Side-chain changes in a minibinder against a 4'-phosphopantetheinyl transferase domain

The target was a 4'-phosphopantetheinyl transferase domain-containing protein from Limnohabitans sp. Jir72, possibly just one domain of it. All structures and binding outcomes here were computed, and none came from an assay.

Target sequence: MALDLECIDPAQEIVFQQFVDSDELQSIRSSLSGLTHLEQISLIWTCKEALGKVMGCGLTVPSDFLAVAGAEPSLCFEQPQGSVSGWRGLFRNCPQFSWYAWKLEDYWLTVVAPAQSRLIFISPSL

Starting design, 63 residues: MTVIIAIDKSSEKEVEEVKKEESDVDYVNLDEFEDPKEKKIAKKVVSAIASANSSSGGKVVIN

The predicted pose of the binder on its target:
Amino acid sequence: MALDLECIDPAQEIVFQQFVDSDELQSIRSSLSGLTHLEQISLIWTCKEALGKVMGCGLTVPSDFLAVAGAEPSLCFEQPQGSVSGWRGLFRNCPQFSWYAWKLEDYWLTVVAPAQSRLIFISPSL
Amino acid sequence: MTVIIAIDKSSEKEVEEVKKEESDVDYVNLDEFEDPKEKKIAKKVVSAIASANSSSGGKVVIN
């Protein structure tokens, strides 16, 4: 499994756009229609970063090989300090992996793990 | 596969209990983030997830 944390940074928009093809963007757009274009391509970027870590290749493979495929809402939280929205999806060429992503403030937190994995989140509020 | 995402080192006792009950476990601790701002953001996200069910005692499972 791998984690990635990525800033949704307007200064990076041109870079993120270079790693995103139109087909994969369309595959997620309806589920993320409430998000800006920058937020959507930043999500795809962080998914590809995390997948590259899992596979041990980084971003040395062609970006279209790491393409995402589809998205659905997963978990959304309303907190006094703001909301945390969550999505999950698959990869076009790597169906053995799933991605899970949460947005808070100007960041994506992304987890890539084997498909059908159990994710257990533990806080020290004992 | 079970993936454990823990906010910090104080959760290690509960992590070890989960590892005893699960086979094929992968684990990450958010204290491993080097950037203090990124660490803080990641911990906020996980805290929100882990607090989603008040009866869970700071632990949430996503299947």
């Amino acid at each position: 499994m791998a984690l990635d944390l990525e800033c949704i940074d307007p200064a990076q928009e041109i870079v993120f756009q270079q790693f995103v093809d139109s087909d994969e963007l369309q595959s997620i757009r309806s589920s993320l229609s409430g998000l800006t274009h920058l937020e959507q391509i930043s999500l795809i970027w962080t998914c590809k970063e995390a997948l590259g870590k899992v596979m041990g290749c980084g971003l040395t493979v062609p970006s279209d090989f790491l393409a995402v495929a589809g998205a659905e809402p997963s978990l959304c939280f309303e907190q006094p300090q703001g909301s945390v929205s969550g999505w999950r999806g698959l990869f076009r060429n790597c169906p053995q992996f799933s991605w899970y992503a949460w947005k808070l403030e100007d960041y994506w937190l992304t987890v890539v793990a084997p498909a059908q994995s159990r994710l257990i989140f533990i806080s020290p509020s004992l | 596969m079970t993936v454990i995402i823990a906010i910090d080192k104080s959760s290690e006792k509960e992590v070890e209990e989960v590892k005893k009950e699960e086979s094929d476990v992968d684990y990450v601790n958010l204290d491993e983030f080097e950037d203090p701002k990124e660490k803080k953001i990641a911990k906020k996200v996980v805290s929100a997830i882990a607090s989603a069910n008040s009866s869970s005692g700071g632990k949430v499972v996503i299947n």

The starting binder paired its first and third strands with the target strand running from Arg118 to Ile122. Its second helix lay across a hydrophobic patch formed by target Phe77, Trp102, Leu104, Leu109 and Phe121, while its second strand and the following loop covered the target's N-terminus. Salt bridges joined binder Glu22 to target Arg118 and binder Lys44 to target Glu105. Every change below was made in the binder, and each trial was built on and compared with the baseline, meaning the best design up to that point.

Trial 1. Ile49→Pro + Ile62→Lys was predicted to weaken binding severely. Both isoleucines had rested against target Trp102 and Phe121, with Ile49 also reaching target Phe77 and Ile62 target Leu75. The variant could not be placed reliably, so its contacts were unknown. Proline probably disturbed the helix, and lysine would have brought a charge into a hydrophobic patch; either could have been enough.

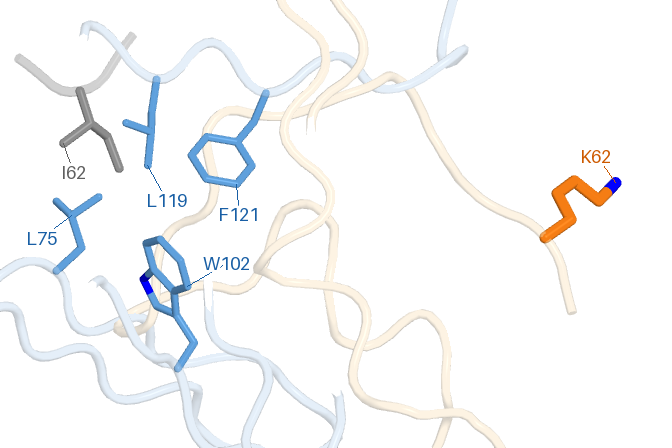
Ile62→Lys overlaid on the earlier pose near target Leu75, Trp102 and Phe121, with the old side chain gray, the new one orange and target residues blue. Only one of the repeated predictions is pictured each time, with dashes for its possible hydrogen bonds; some don't hold up in repeat predictions, and the text doesn't count them.

Trial 2. Leu30→Phe + Gly58→Met ranked worse. Phe30 settled against target Leu3, which leucine had only grazed, and Met58 kept the backbone hydrogen bond to target Ser123 while adding contact with Ser125. Elsewhere, binder Ile5 lost target Val111. The local gains did not explain the result, though the loop may have needed glycine's backbone freedom.

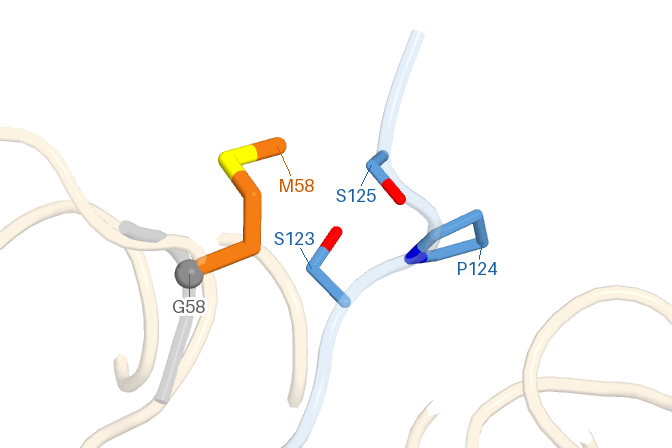
Gly58→Met beside target Ser123, Pro124 and Ser125.

Trial 3. With Ile5→Tyr + Asp26→Tyr, predicted binding was reduced. Ile5 had contacted target Val111 and Phe121 and made backbone hydrogen bonds to Ile120 and Ile122; Tyr5 merely leaned on Ile120. Tyr26 gave up aspartate's hydrogen bond to the backbone of target Met1. Binder Ile7 also lost its hold on target residues 122 to 124, suggesting that the added bulk disrupted the strand pairing despite some new contacts elsewhere.

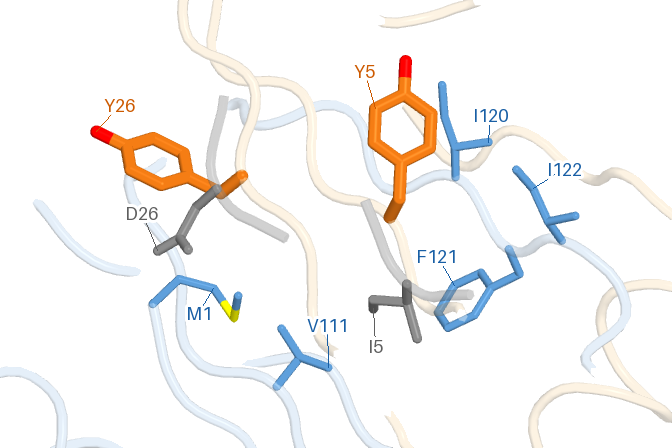
Ile5→Tyr + Asp26→Tyr with target Met1, Val111 and Ile120 to Ile122.

Trial 4. Val46→Ala + Ile62→Ala was predicted to destabilize the complex. Ala46 still reached target Phe121, but Ala62 lost the packing against target Leu75, Trp102 and Phe121, along with the backbone hydrogen bond to Leu119. That pointed to a need for a sizeable hydrophobic side chain at position 62, although the changes were not tested separately.

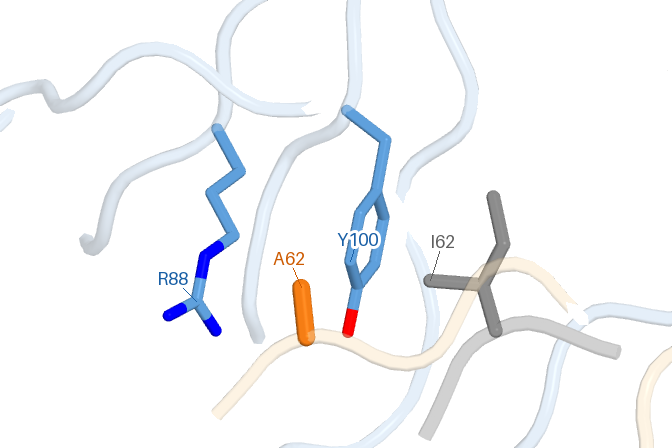
Ile62→Ala near target Arg88 and Tyr100, with the old binder superimposed on the new pose.

Trial 5. Tyr27→Gly + Ala52→Tyr ranked far worse. Tyr27 had hardly met target Met1, while Ala52 had sat directly against target Phe77. No dependable pose emerged for the variant. Tyrosine may have been too large for the space beside Phe77, or glycine may have loosened the binder's second strand.

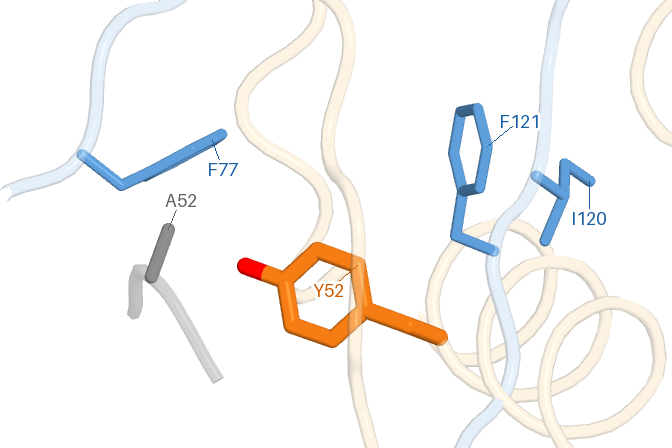
Ala52→Tyr placed on the earlier pose, with target Phe77, Ile120 and Phe121.

Trial 6. Val45→Ile + Ala48→Leu was predicted to strengthen binding. Ile45 kept valine's partners, target Trp102, Leu104 and Leu109. Where Ala48 had touched only target Val84, leucine also reached Gln79, Gln81, Gly82, Ser83 and Leu104. The larger aliphatic side chains probably filled spare room between the helix and the target's sheet. Both changes entered the baseline.

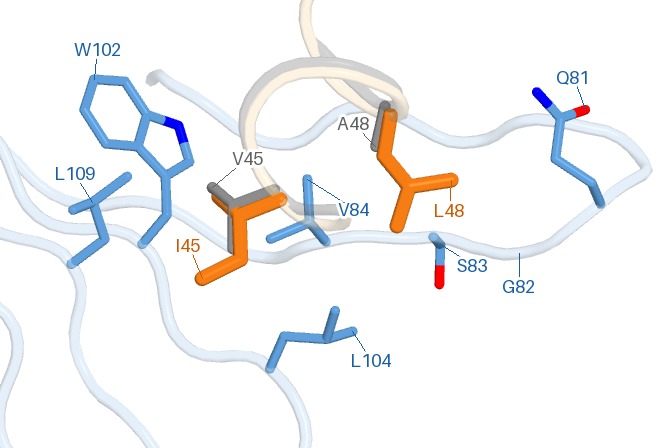
Val45→Ile + Ala48→Leu among target Gln81 to Val84, Trp102, Leu104 and Leu109.

Trial 7. Ile4→Phe + Glu38→Gln left predicted binding essentially unchanged. Phe4 added target Ile120 to the existing contact with Ile122, and Gln38 lay against target Leu5 as glutamate had. Other contacts appeared, but binder Gly58 lost a hydrogen bond to target Ser123, so gains and losses may have cancelled. Neither change was kept.

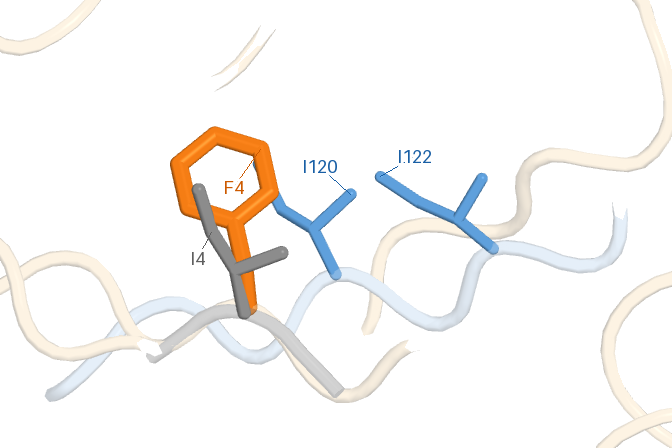
Ile4→Phe next to target Ile120 and Ile122.

Trial 8. Val3→Pro + Ser56→Asp was predicted to impair binding greatly. Val3 had touched target Met1 and Leu119 and formed backbone hydrogen bonds with Arg118 and Ile120. In the variant the strand slipped out of register, with binder Ile4 now bonded to target Ile122 and binder Ala6 to target Ile120. Proline lacks the amide hydrogen used in strand pairing, which made it a likely cause, but Asp56 also lost serine's backbone bond to target Leu126.

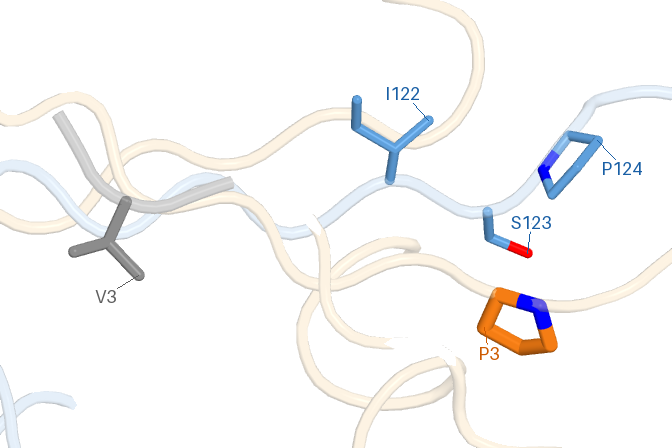
Val3→Pro with target Ile122, Ser123 and Pro124, the old binder overlaid on the new pose.

Trial 9. Ser11→Val + Val28→Thr ranked better. Serine had only brushed target Ile122, Ser123 and Pro124, whereas valine packed against them, plausibly because its methyl groups suited this largely nonpolar stretch. Thr28, similar in shape to valine, retained target Met1 and Leu3. Binder Ile5 also gained target Leu3, and binder Phe33 gained target Asp4 and Leu109. The pair was carried forward.

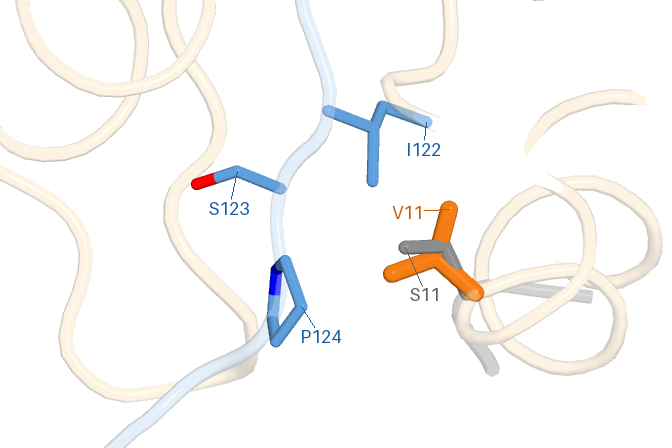
Ser11→Val alongside target Ile122, Ser123 and Pro124.

Trial 10. After Lys59→Phe + Val60→Ala, predicted binding was improved. Lysine had contacted target Ile120, and the phenyl ring spanned both Ile120 and Ile122, probably a better cover for two hydrophobic side chains. Ala60 lost valine's contact with target Phe77 but preserved the backbone hydrogen bond to Phe121. This design became the baseline, without showing whether alanine helped or was simply tolerated.

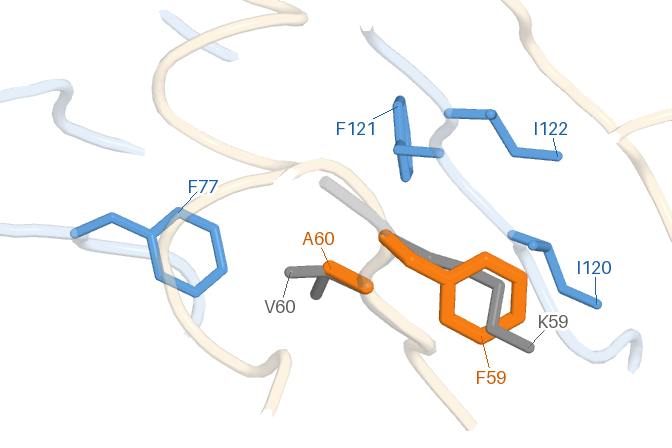
Lys59→Phe + Val60→Ala with target Phe77 and Ile120 to Ile122.

Trial 11. Glu38→Met + Ile49→Thr was predicted to destabilize the complex severely. Glu38 had lain against target Leu5 and Tyr107, and Ile49 against target Phe77, Trp102 and Phe121. The variant had no trustworthy placement. A smaller, polar threonine seemed a poor match for that aromatic cluster, though methionine may have contributed too.

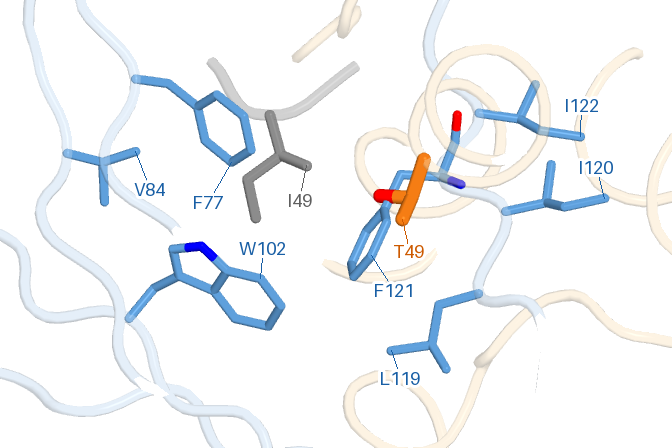
Ile49→Thr superimposed on the earlier pose, near target residues including Phe77, Trp102 and Phe121.

Trial 12. Glu22→Arg + Glu32→Lys sharply reduced predicted binding. Glu22 had formed the salt bridge to target Arg118, and Glu32 had touched target Leu3. The new arrangement was too uncertain to read, but arginine at position 22 would have turned an attraction into a repulsion. Reversing two charges could also have unsettled the binder itself.

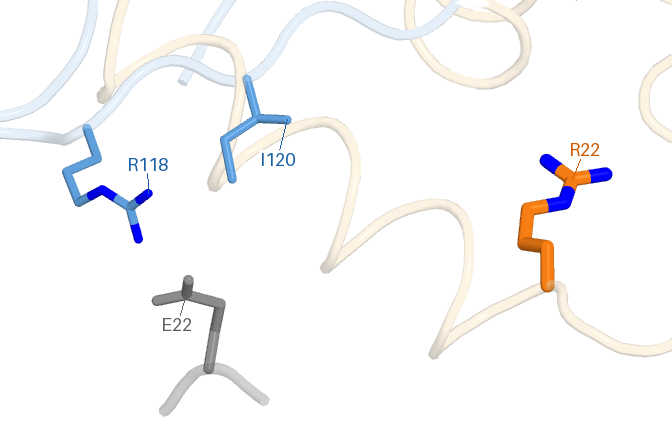
Glu22→Arg set onto the earlier pose beside target Arg118 and Ile120.

Trial 13. Ile41→Gln + Ser51→Val ranked far below the baseline. Ile41 had rested on target Tyr107 and Ser51 on target Gln79, and no convincing complex was found after the changes. Each swap reversed the polarity of a helix position, possibly mismatching it with its partner, but these modest contacts did not readily explain so large a drop.

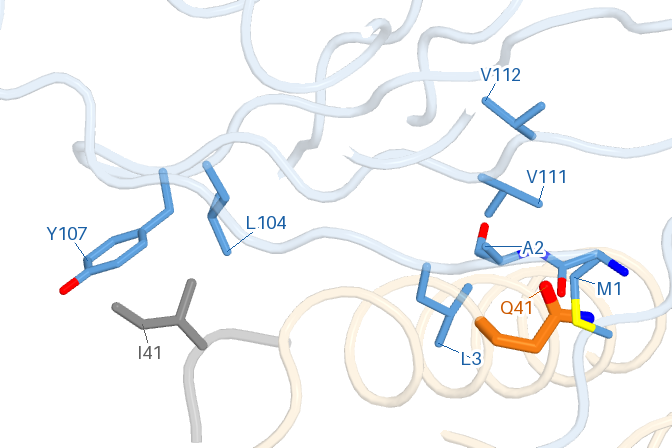
Ile41→Gln mapped onto the earlier pose, with target residues including Leu3, Leu104 and Tyr107.

Trial 14. Glu38→Met + Lys44→Arg was predicted to weaken binding. Met38 held on to target Leu5 but lost Tyr107. Arg44, though still positive, reproduced neither lysine's salt bridge to target Glu105 nor its packing on Leu104. Side-chain geometry may therefore have mattered as well as charge, although the cost could not be assigned to one change.

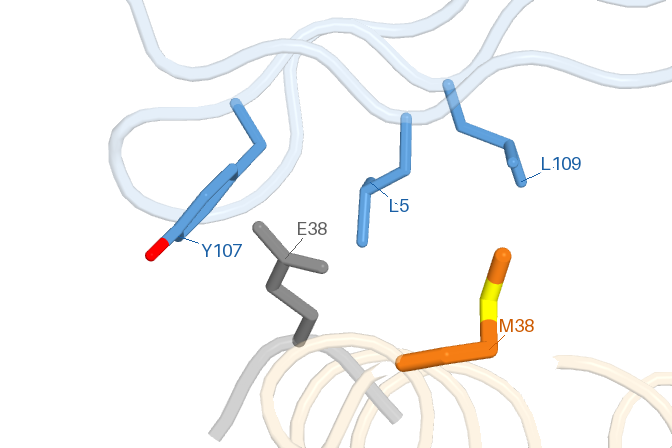
Glu38→Met near target Leu5, Tyr107 and Leu109.

Trial 15. Met1→Asp + Asp26→Ile ranked about the same. Binder Asp1 kept the contact with target Pro114 and the backbone hydrogen bond to Arg118. Ile26 still touched target Met1 and exchanged a hydrogen bond to its backbone for contact with Pro114, perhaps a roughly even trade. The baseline stayed as it was.

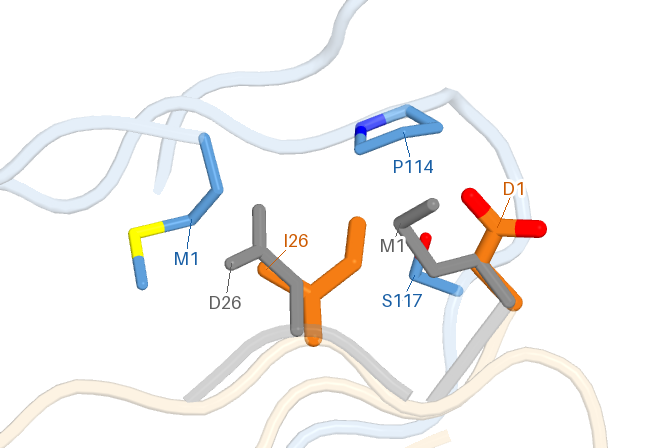
Met1→Asp + Asp26→Ile with the target's Met1, Pro114 and Ser117.

Trial 16. Met1→Tyr + Ile5→Val was predicted to impair binding. Tyr1 made the same contacts as methionine. Val5 preserved the strand hydrogen bonds and the contact with target Phe121, but no longer reached target Leu3 or Val111. The shorter side chain at position 5 was thus the likelier cause.

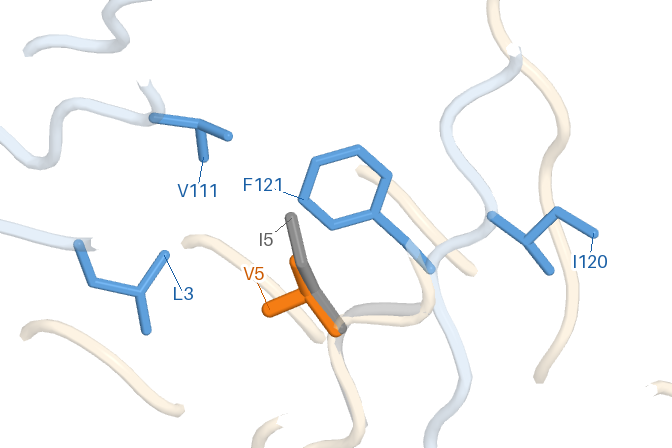
Ile5→Val among target Leu3, Val111, Ile120 and Phe121.

The best design was the one from trial 10, carrying Ser11→Val + Val28→Thr + Val45→Ile + Ala48→Leu + Lys59→Phe + Val60→Ala. It ranked far better than the start, and its interface was predicted with confidence.

Final sequence: MTVIIAIDKSVEKEVEEVKKEESDVDYTNLDEFEDPKEKKIAKKIVSLIASANSSSGGFAVIN

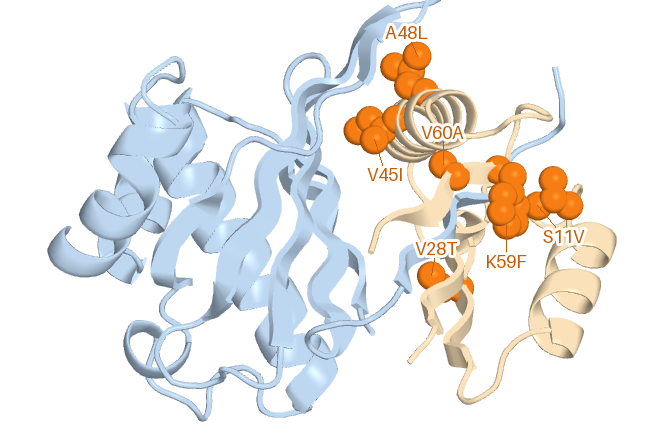
The whole final complex, with the target pale blue, the binder pale orange and side chains that differ from the start as orange spheres.

Overall, the predictions favored a binder that paired its backbone with target residues 118 to 123, through binder positions 1, 3, 5 and 7 on one side and 58, 60 and 62 on the other, and surrounded that pairing with well-fitted hydrophobic side chains. Because changes came in pairs, preferences at single positions remained inferences. Isoleucine suited binder positions 49 and 62, against target Phe77, Trp102 and Phe121, and also position 5, where designs with either valine or tyrosine ranked worse. Gains accompanied added nonpolar surface around this core: binder Ile45 and Leu48 over target Val84 and Leu104, and binder Val11 and Phe59 beside target Ile122.

The predictions also favored keeping binder Glu22 and Lys44 for their salt bridges, a hydrophobic residue at position 41, and small residues at 52 and 58. They argued against proline in the pairing strand or the contact helix, polar or undersized side chains facing the target's aromatic cluster, and a positive charge opposite target Arg118.